Interviewer: What is the target here, and which sequences does the work start from?

Designer: It is an ArsC/Spx/MgsR family protein from Maridesulfovibrio sp., and the chain may be just one domain of it. The family includes arsenate reductases and Spx-type regulators.

Interviewer: Here are the two chains, the second being a minibinder of 87 residues.
Target: MDFTIRHIVKETPTKDEFLAWQKIAGVDKKKFVNTNGKKYKDMGLKETIDAMSDAELFELISADGMLVKRPILVNDDFVLIGFKLKEWEERF
Starting binder: NNLNMKFKLYIGPAPGEGTEEDLKAQISLSTIQSLIKSGGKLTEEELKKAMKKIMSEPEVKKLFKKVSFDKTLKVAKKFLKKINKKQ

The two are predicted to dock like this:
Amino acid sequence: MDFTIRHIVKETPTKDEFLAWQKIAGVDKKKFVNTNGKKYKDMGLKETIDAMSDAELFELISADGMLVKRPILVNDDFVLIGFKLKEWEERF
Amino acid sequence: NNLNMKFKLYIGPAPGEGTEEDLKAQISLSTIQSLIKSGGKLTEEELKKAMKKIMSEPEVKKLFKKVSFDKTLKVAKKFLKKINKKQ
């Protein structure tokens, strides 16, 4: 087992990485967004996010890792977004 | 062949509204990686030592402010058991 640690703000995922991960995980674009964060609330993003394309949203959050949900665990077969102990235990 | 899997783990500052589970997971996984990277034994006692060290560091305190040691250790122990079984 080999982990590479990335800091979500210093090494924010790219738009293309989010698009690839979304395909692997089969989830809505909003799963990648830190909706509990101050930045999300201050921008009023809740009011505009549904009108954005997936690519537009991923471009936005790739520019500001404070908007990105964490932790994220990624490999070729699956992506886990946010922490739910049962889901993370099943992957180890 | 889980031993050959490569993972990317993204962690980061608590947003102030993040769940305690998210913070515990981030610290637990960072602690285990630190222990593996240092060549330490994957035992519960070494996990406790590594977690105390990590949670006392200023950068970690800044990132994960209000995290209970005992509850985080419980999460870390579950991951440790899974890792030890697969070896």
Which part of the target matters?

Designer: The site combines the strand Phe3 to His7, the strand Ile72 to Asn75, the loops around Lys69 to Pro71 and Gly82 to Lys84, and a C-terminal helix carrying Leu85, Trp88 and Glu89. It is largely greasy and aromatic, with positive charges at Arg6, Lys69 and Arg70. Structures and outcomes alike are computed, not measured: each verdict reflects how a structure prediction model scores the variant's interface. For the starting binder, the model finds no placement it trusts.

Interviewer: The first round is Tyr10→Asp, in the binder's first strand. What does Tyr10 do beforehand?

Designer: Without a trusted placement, its contacts are unknown. The replacement scores below the working design, so Tyr10 stays. Asp10 has no reliable contacts either. Perhaps a small, charged side chain is a poor substitute for a large aromatic one beside a greasy surface.

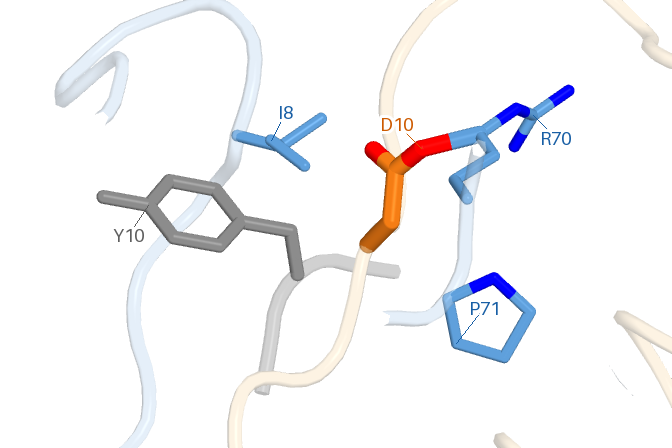
Close-up of Tyr10→Asp, the old binder laid onto the new pose, with the old side chain gray, the new one orange and the target's Ile8, Arg70 and Pro71 blue. Throughout, dashed lines are the polar contacts of just the one model drawn; the discussion ignores those that don't recur across predictions.

Interviewer: Lys8→Val is in the same strand. Does swapping a charge for a greasy side chain matter?

Designer: Lys8's partners are equally uncertain at this point. The variant scores level with the working design and is not carried forward. Val8 gains no dependable contact, and nothing in the model explains the tie.

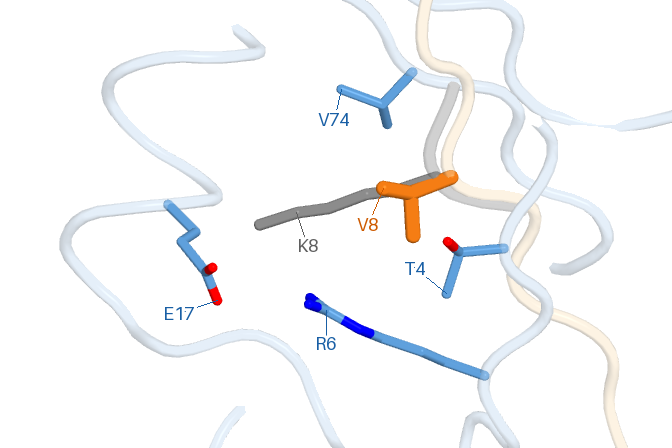
Close-up of Lys8→Val with the target's Thr4, Arg6, Glu17 and Val74.

Interviewer: Now three together: Lys6→Ser/Ile11→Leu/Asp22→Gln, in a loop, the first strand and the first helix.

Designer: None of the three old residues has a contact we can rely on. Together the replacements are computed to be unfavorable, and all three are dropped. The new side chains have no trusted position, so the loss can't be pinned on any one of them.

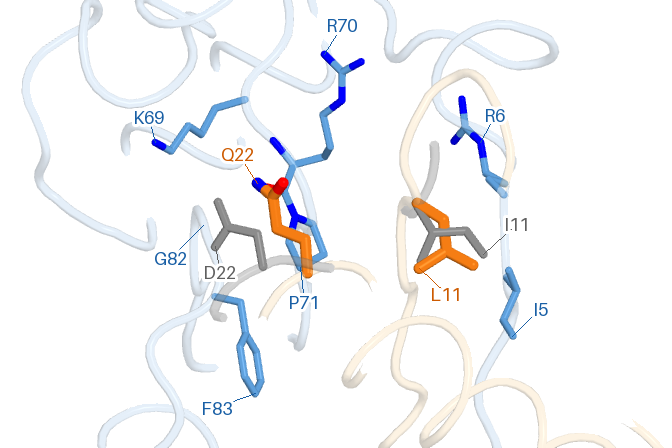
Close-up of Ile11→Leu and Asp22→Gln with the target's Ile5, Arg6, Lys69, Arg70, Pro71, Gly82 and Phe83.

Interviewer: And Glu21→Asp/Asp22→Leu/Phe79→Tyr? That touches the first helix twice and the fourth helix once.

Designer: The old contacts remain unresolved. This round ends in a tie with the working design, which keeps Glu21, Asp22 and Phe79. The new residues are no better placed, and opposing effects could be hidden in the combination.

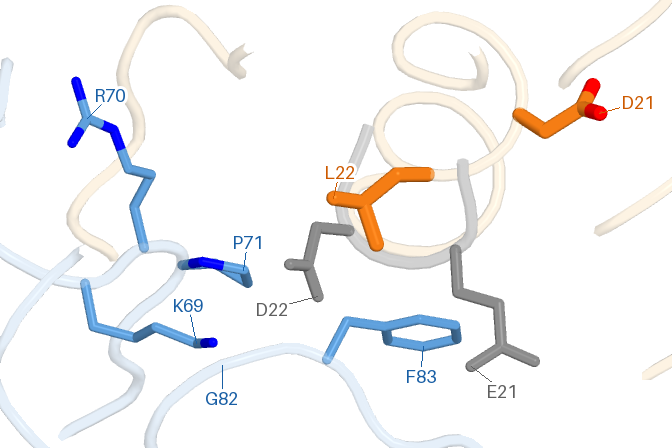
Close-up of Asp22→Leu and Glu21→Asp with the target's Lys69, Arg70, Pro71, Gly82 and Phe83.

Interviewer: Asn2→Ile sits in the loop at the binder's start. What comes of it?

Designer: Asn2 has no established partner, and the score barely moves when it is replaced, so Asn2 remains. Ile2 has no established partner either. The contacts offer no reason.

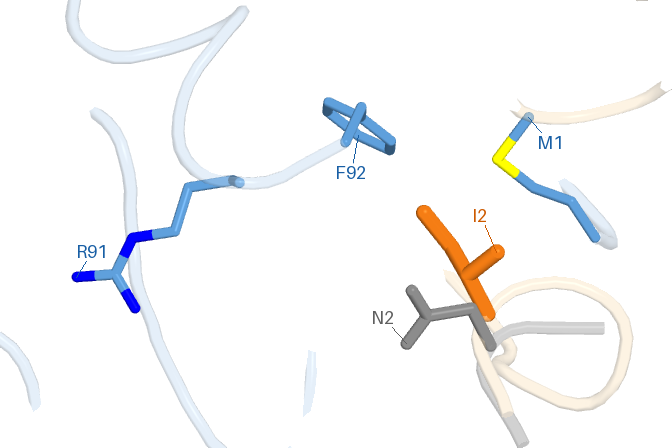
Close-up of Asn2→Ile with the target's Met1, Arg91 and Phe92.

Interviewer: Position 11 comes up again, alone this time: Ile11→Phe.

Designer: Ile11's surroundings are still not dependable. Phe11 scores below the working design and is set aside, again without a trusted placement. Its larger ring may simply be too bulky for this strand position.

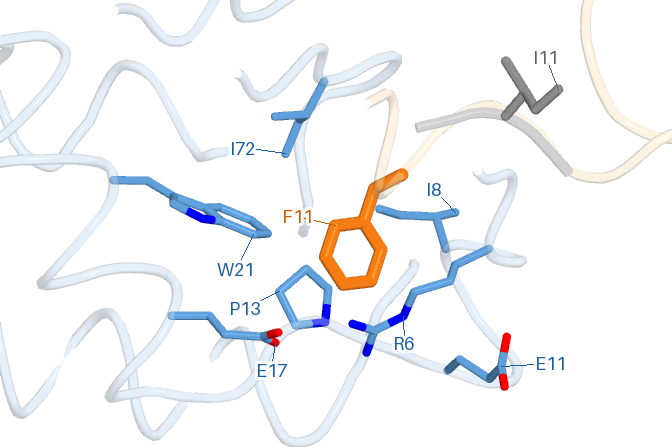
Close-up of Ile11→Phe, the old binder laid onto the new pose, with the target's Arg6, Ile8, Glu11, Pro13, Glu17, Trp21 and Ile72.

Interviewer: Pro13→Ile is in the loop after that strand. Both side chains are greasy, so does the swap matter?

Designer: Pro13 can't yet be assigned a contact. The replacement is computed to be unfavorable, and Pro13 is kept. Ile13's contacts are no clearer; a plausible reason is that proline's ring stiffens the loop and isoleucine doesn't.

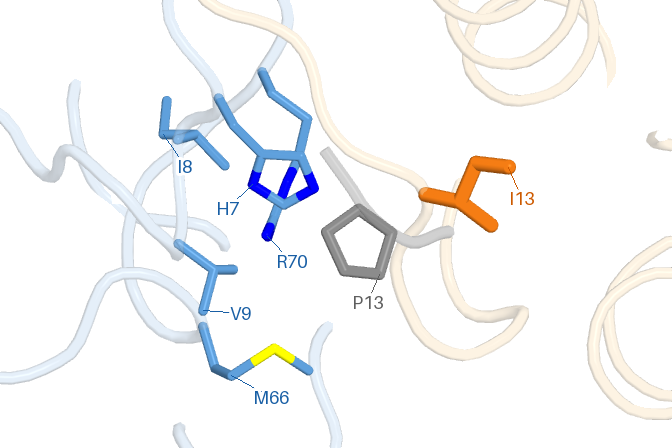
Close-up of Pro13→Ile with the target's His7, Ile8, Val9, Met66 and Arg70.

Interviewer: Glu17→Pro does the reverse, putting a proline into the loop before the first helix.

Designer: What Glu17 touches is also unsettled. The two designs score about equally, so the working design keeps Glu17. Pro17 has no reliable contact, and the model gives no basis for an explanation.

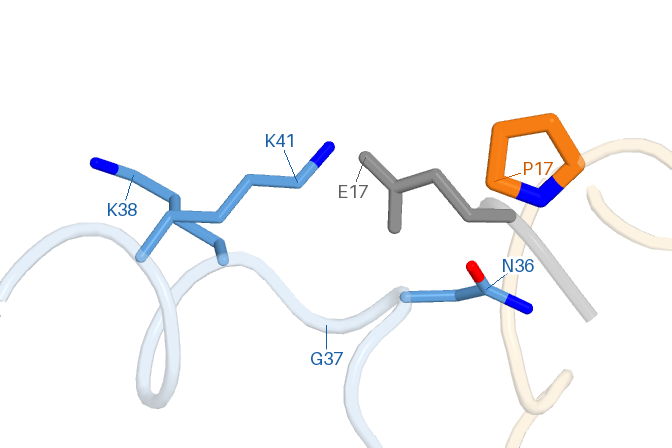
Close-up of Glu17→Pro with the target's Asn36, Gly37, Lys38 and Lys41.

Interviewer: The next set is Leu9→Met/Ile11→His/Gln26→Glu, two in the first strand and one in the first helix.

Designer: All three old residues lack a trusted position. The trio scores below the working design and goes no further. No new contact is dependable, and the replacements can't be judged separately.

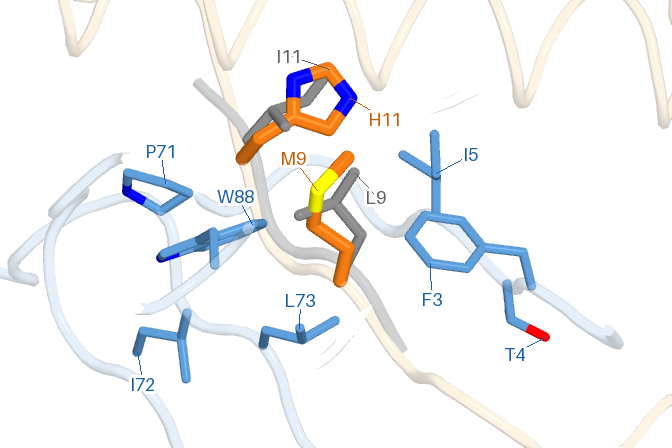
Close-up of Leu9→Met and Ile11→His with the target's Phe3, Thr4, Ile5, Pro71, Ile72, Leu73 and Trp88.

Interviewer: What about Lys78→Phe, in the fourth helix?

Designer: Lys78, too, starts with no reliable contact. Phe78 scores far above the working design and is carried forward. The model now trusts a placement, in which Phe78 lies against the target's Phe83, Leu85, Trp88, Glu89 and Phe92. An aromatic side chain probably suits this mostly greasy patch better than a charged lysine.

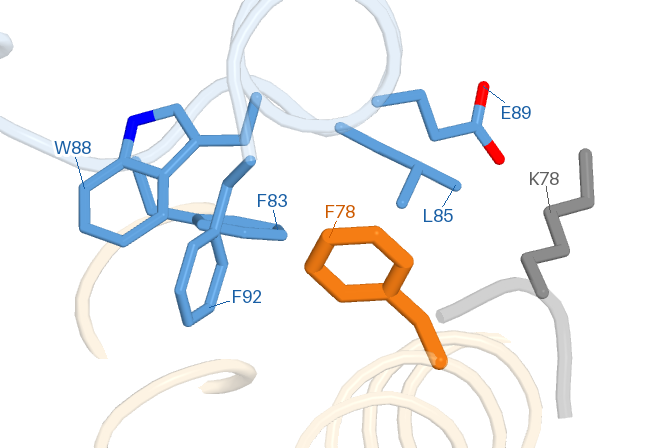
Close-up of Lys78→Phe with the target's Phe83, Leu85, Trp88, Glu89 and Phe92.

Interviewer: With contacts to go by, what do the old residues do in Glu17→Gln/Thr19→His/Glu21→Asp?

Designer: Glu17 rests on the target's Gly37, and its side chain hydrogen-bonds to the backbone of Lys38. Thr19 only grazes Asn36 and Lys69, and Glu21 only grazes Phe83. The combination falls far below the working design and is rejected. The trusted placement disappears, taking those contacts with it, but which replacement is responsible can't be told.

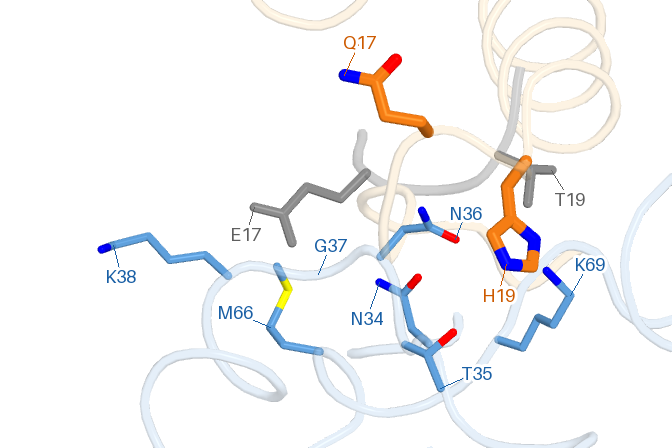
Close-up of Glu17→Gln and Thr19→His, the variant laid onto the earlier design's pose, with the target's Asn34, Thr35, Asn36, Gly37, Lys38, Met66 and Lys69.

Interviewer: Then Pro13→Val/Gln26→His/Phe79→Gly. What is at stake?

Designer: Pro13 packs against the target's His7, Gln26 lightly meets Arg70 and Pro71, and Phe79 covers Phe83, Trp88 and Phe92. The variant scores below the working design, which stays unchanged. The binder shifts: Val13 still meets His7 and His26 reaches Phe3 and Ile5, but Gly79 holds nothing steadily, and Asp22 loses its salt bridge with Lys69. Losing the aromatic ring at 79 is a likely contributor, though not an isolated one.

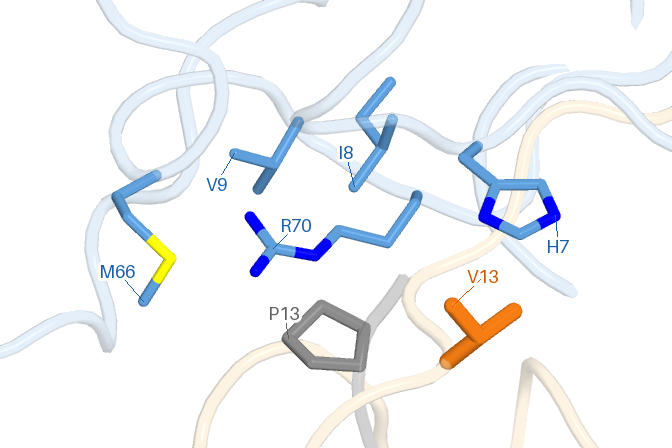
Close-up of Pro13→Val with the target's His7, Ile8, Val9, Met66 and Arg70.

Interviewer: Gly12→Gln is a single replacement where the first strand runs into the loop. How does it fare?

Designer: Gly12 lightly touches the target's His7, Ile8 and Arg70. Gln12 scores far below the working design, so the glycine stays. No trusted placement survives. Glycine has no side chain, so glutamine's added bulk may be what this close approach can't accommodate.

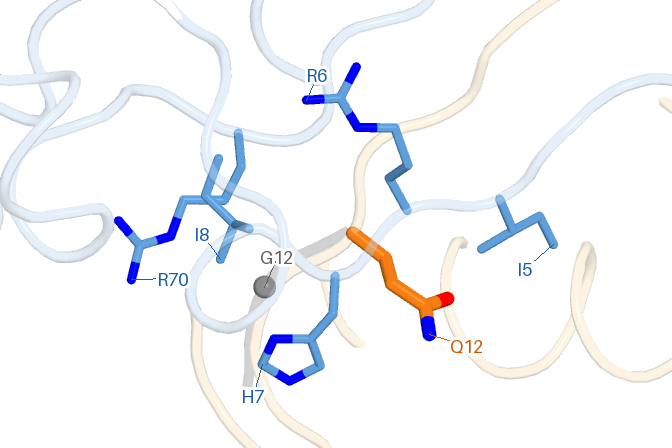
Close-up of Gly12→Gln with the target's Ile5, Arg6, His7, Ile8 and Arg70.

Interviewer: Lys86→Arg keeps the positive charge near the end of the fourth helix. Is there anything to gain?

Designer: Lys86 merely brushes the target's Met1. Arg86 scores above the working design and is carried forward alongside Phe78. It packs against Asp2, Phe3 and Phe92, and its side chain hydrogen-bonds to the backbone of Phe92. Arginine's larger head group probably helps it make these extra contacts.

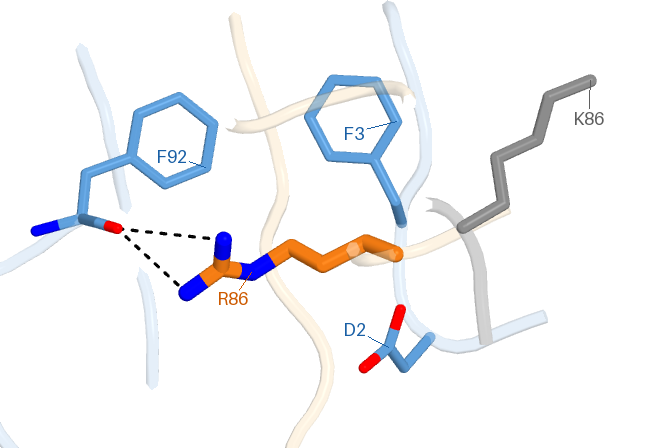
Close-up of Lys86→Arg with the target's Asp2, Phe3 and Phe92.

Interviewer: Met5→Gln/Ile11→Ala/Ile36→Val returns to position 11. What do the old residues contribute?

Designer: Met5 packs on the target's Asn75. Ile11 packs on Ile5 while its backbone pairs with Arg6 and Ile8. Ile36, in the first helix, has no steady contact. Together the replacements are computed to be favorable, and all three join the working design. Gln5 touches Asp2 and Asn75 only lightly, Ala11 keeps the backbone pairing, and Val36 still meets nothing steadily. Leu9 now reaches Ile5, and Pro15 reaches Met66. The smaller Ala11 may allow a closer fit, but its share of the gain isn't isolated.

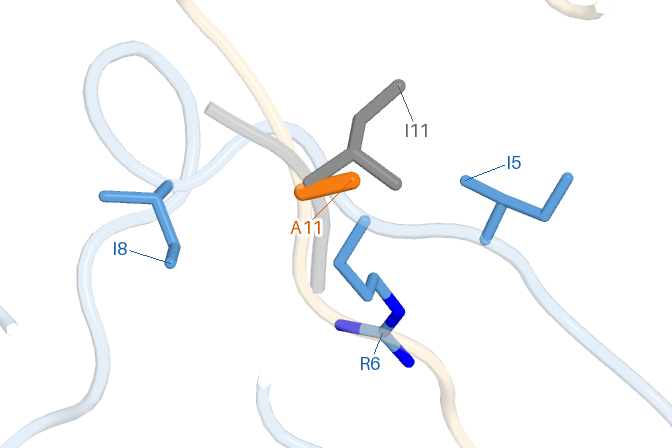
Close-up of Ile11→Ala with the target's Ile5, Arg6 and Ile8.

Interviewer: And Pro13→Lys/Glu21→Val/Phe79→Gly, against that design?

Designer: Pro13 now packs on the target's His7, Val9 and Met66, and its backbone hydrogen-bonds to Arg70. Glu21 packs on Phe83 and Lys84, with its side chain hydrogen-bonded to the backbone of Leu85. Phe79 still covers Phe83, Trp88 and Phe92. The variant scores far below the working design and is discarded, with no trusted placement left. Valine can't replace Glu21's side-chain hydrogen bond and glycine can't replace Phe79's ring, so either may contribute.

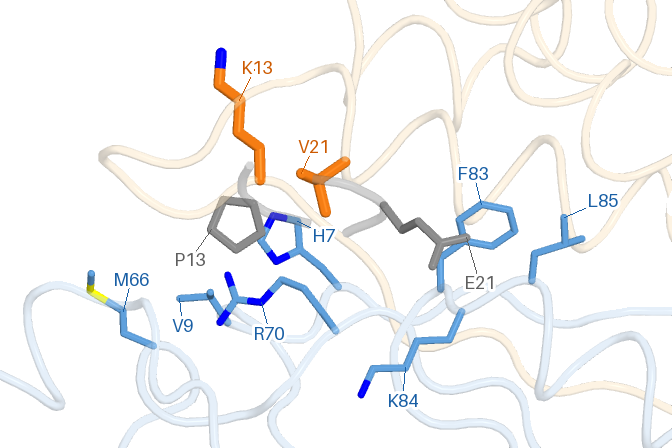
Close-up of Pro13→Lys and Glu21→Val with the target's His7, Val9, Met66, Arg70, Phe83, Lys84 and Leu85.

Interviewer: So which design comes out best overall?

Designer: The one carrying Phe78, Arg86, Gln5, Ala11 and Val36. It scores far above the starting binder, and its predicted interface is confident, though whether it really binds is unknown.
Best design: NNLNQKFKLYAGPAPGEGTEEDLKAQISLSTIQSLVKSGGKLTEEELKKAMKKIMSEPEVKKLFKKVSFDKTLKVAKFFLKKINKRQ

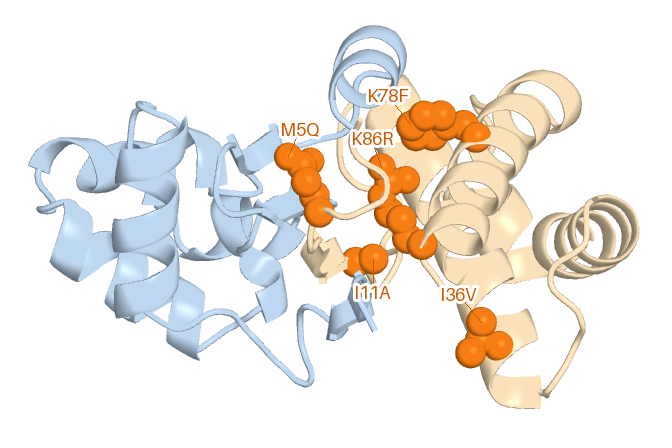
The whole final complex, target pale blue and binder pale orange, with the side chains that differ from the start as orange spheres.

Interviewer: What, then, does this target want from a binder?

Designer: The predictions favor aromatic side chains on the fourth helix, against the target's Phe83, Trp88 and Phe92. Phe78 has the clearest support, since it was tested alone. Phe79 packs there too; tyrosine at 79 tied in a mixed round before any placement was trusted, while glycine appeared only in losing combinations. Arginine is favored at 86, beside Phe3 and Phe92.

The first strand pairs its backbone with the target's strands, while Phe7, Leu9 and Tyr10 supply greasy and aromatic contacts. Aspartate at 10 is disfavored. At 11, phenylalanine is disfavored and small alanine looks acceptable, though it arrived with other replacements. Gly12 is best left without a side chain, and Pro13 left as proline: isoleucine lost alone, valine and lysine in combinations.

Along the loop and first helix, the model uses acidic side chains: Glu17 and Glu21 hydrogen-bond to the target's backbone, and Asp22 forms a salt bridge with Lys69. Keeping them is the cautious choice, but their evidence is mixed, because some replacements there tied and most came in groups. What to avoid, on these predictions, is bulk at 12, a charge at 10 and the loss of aromatic cover on the fourth helix.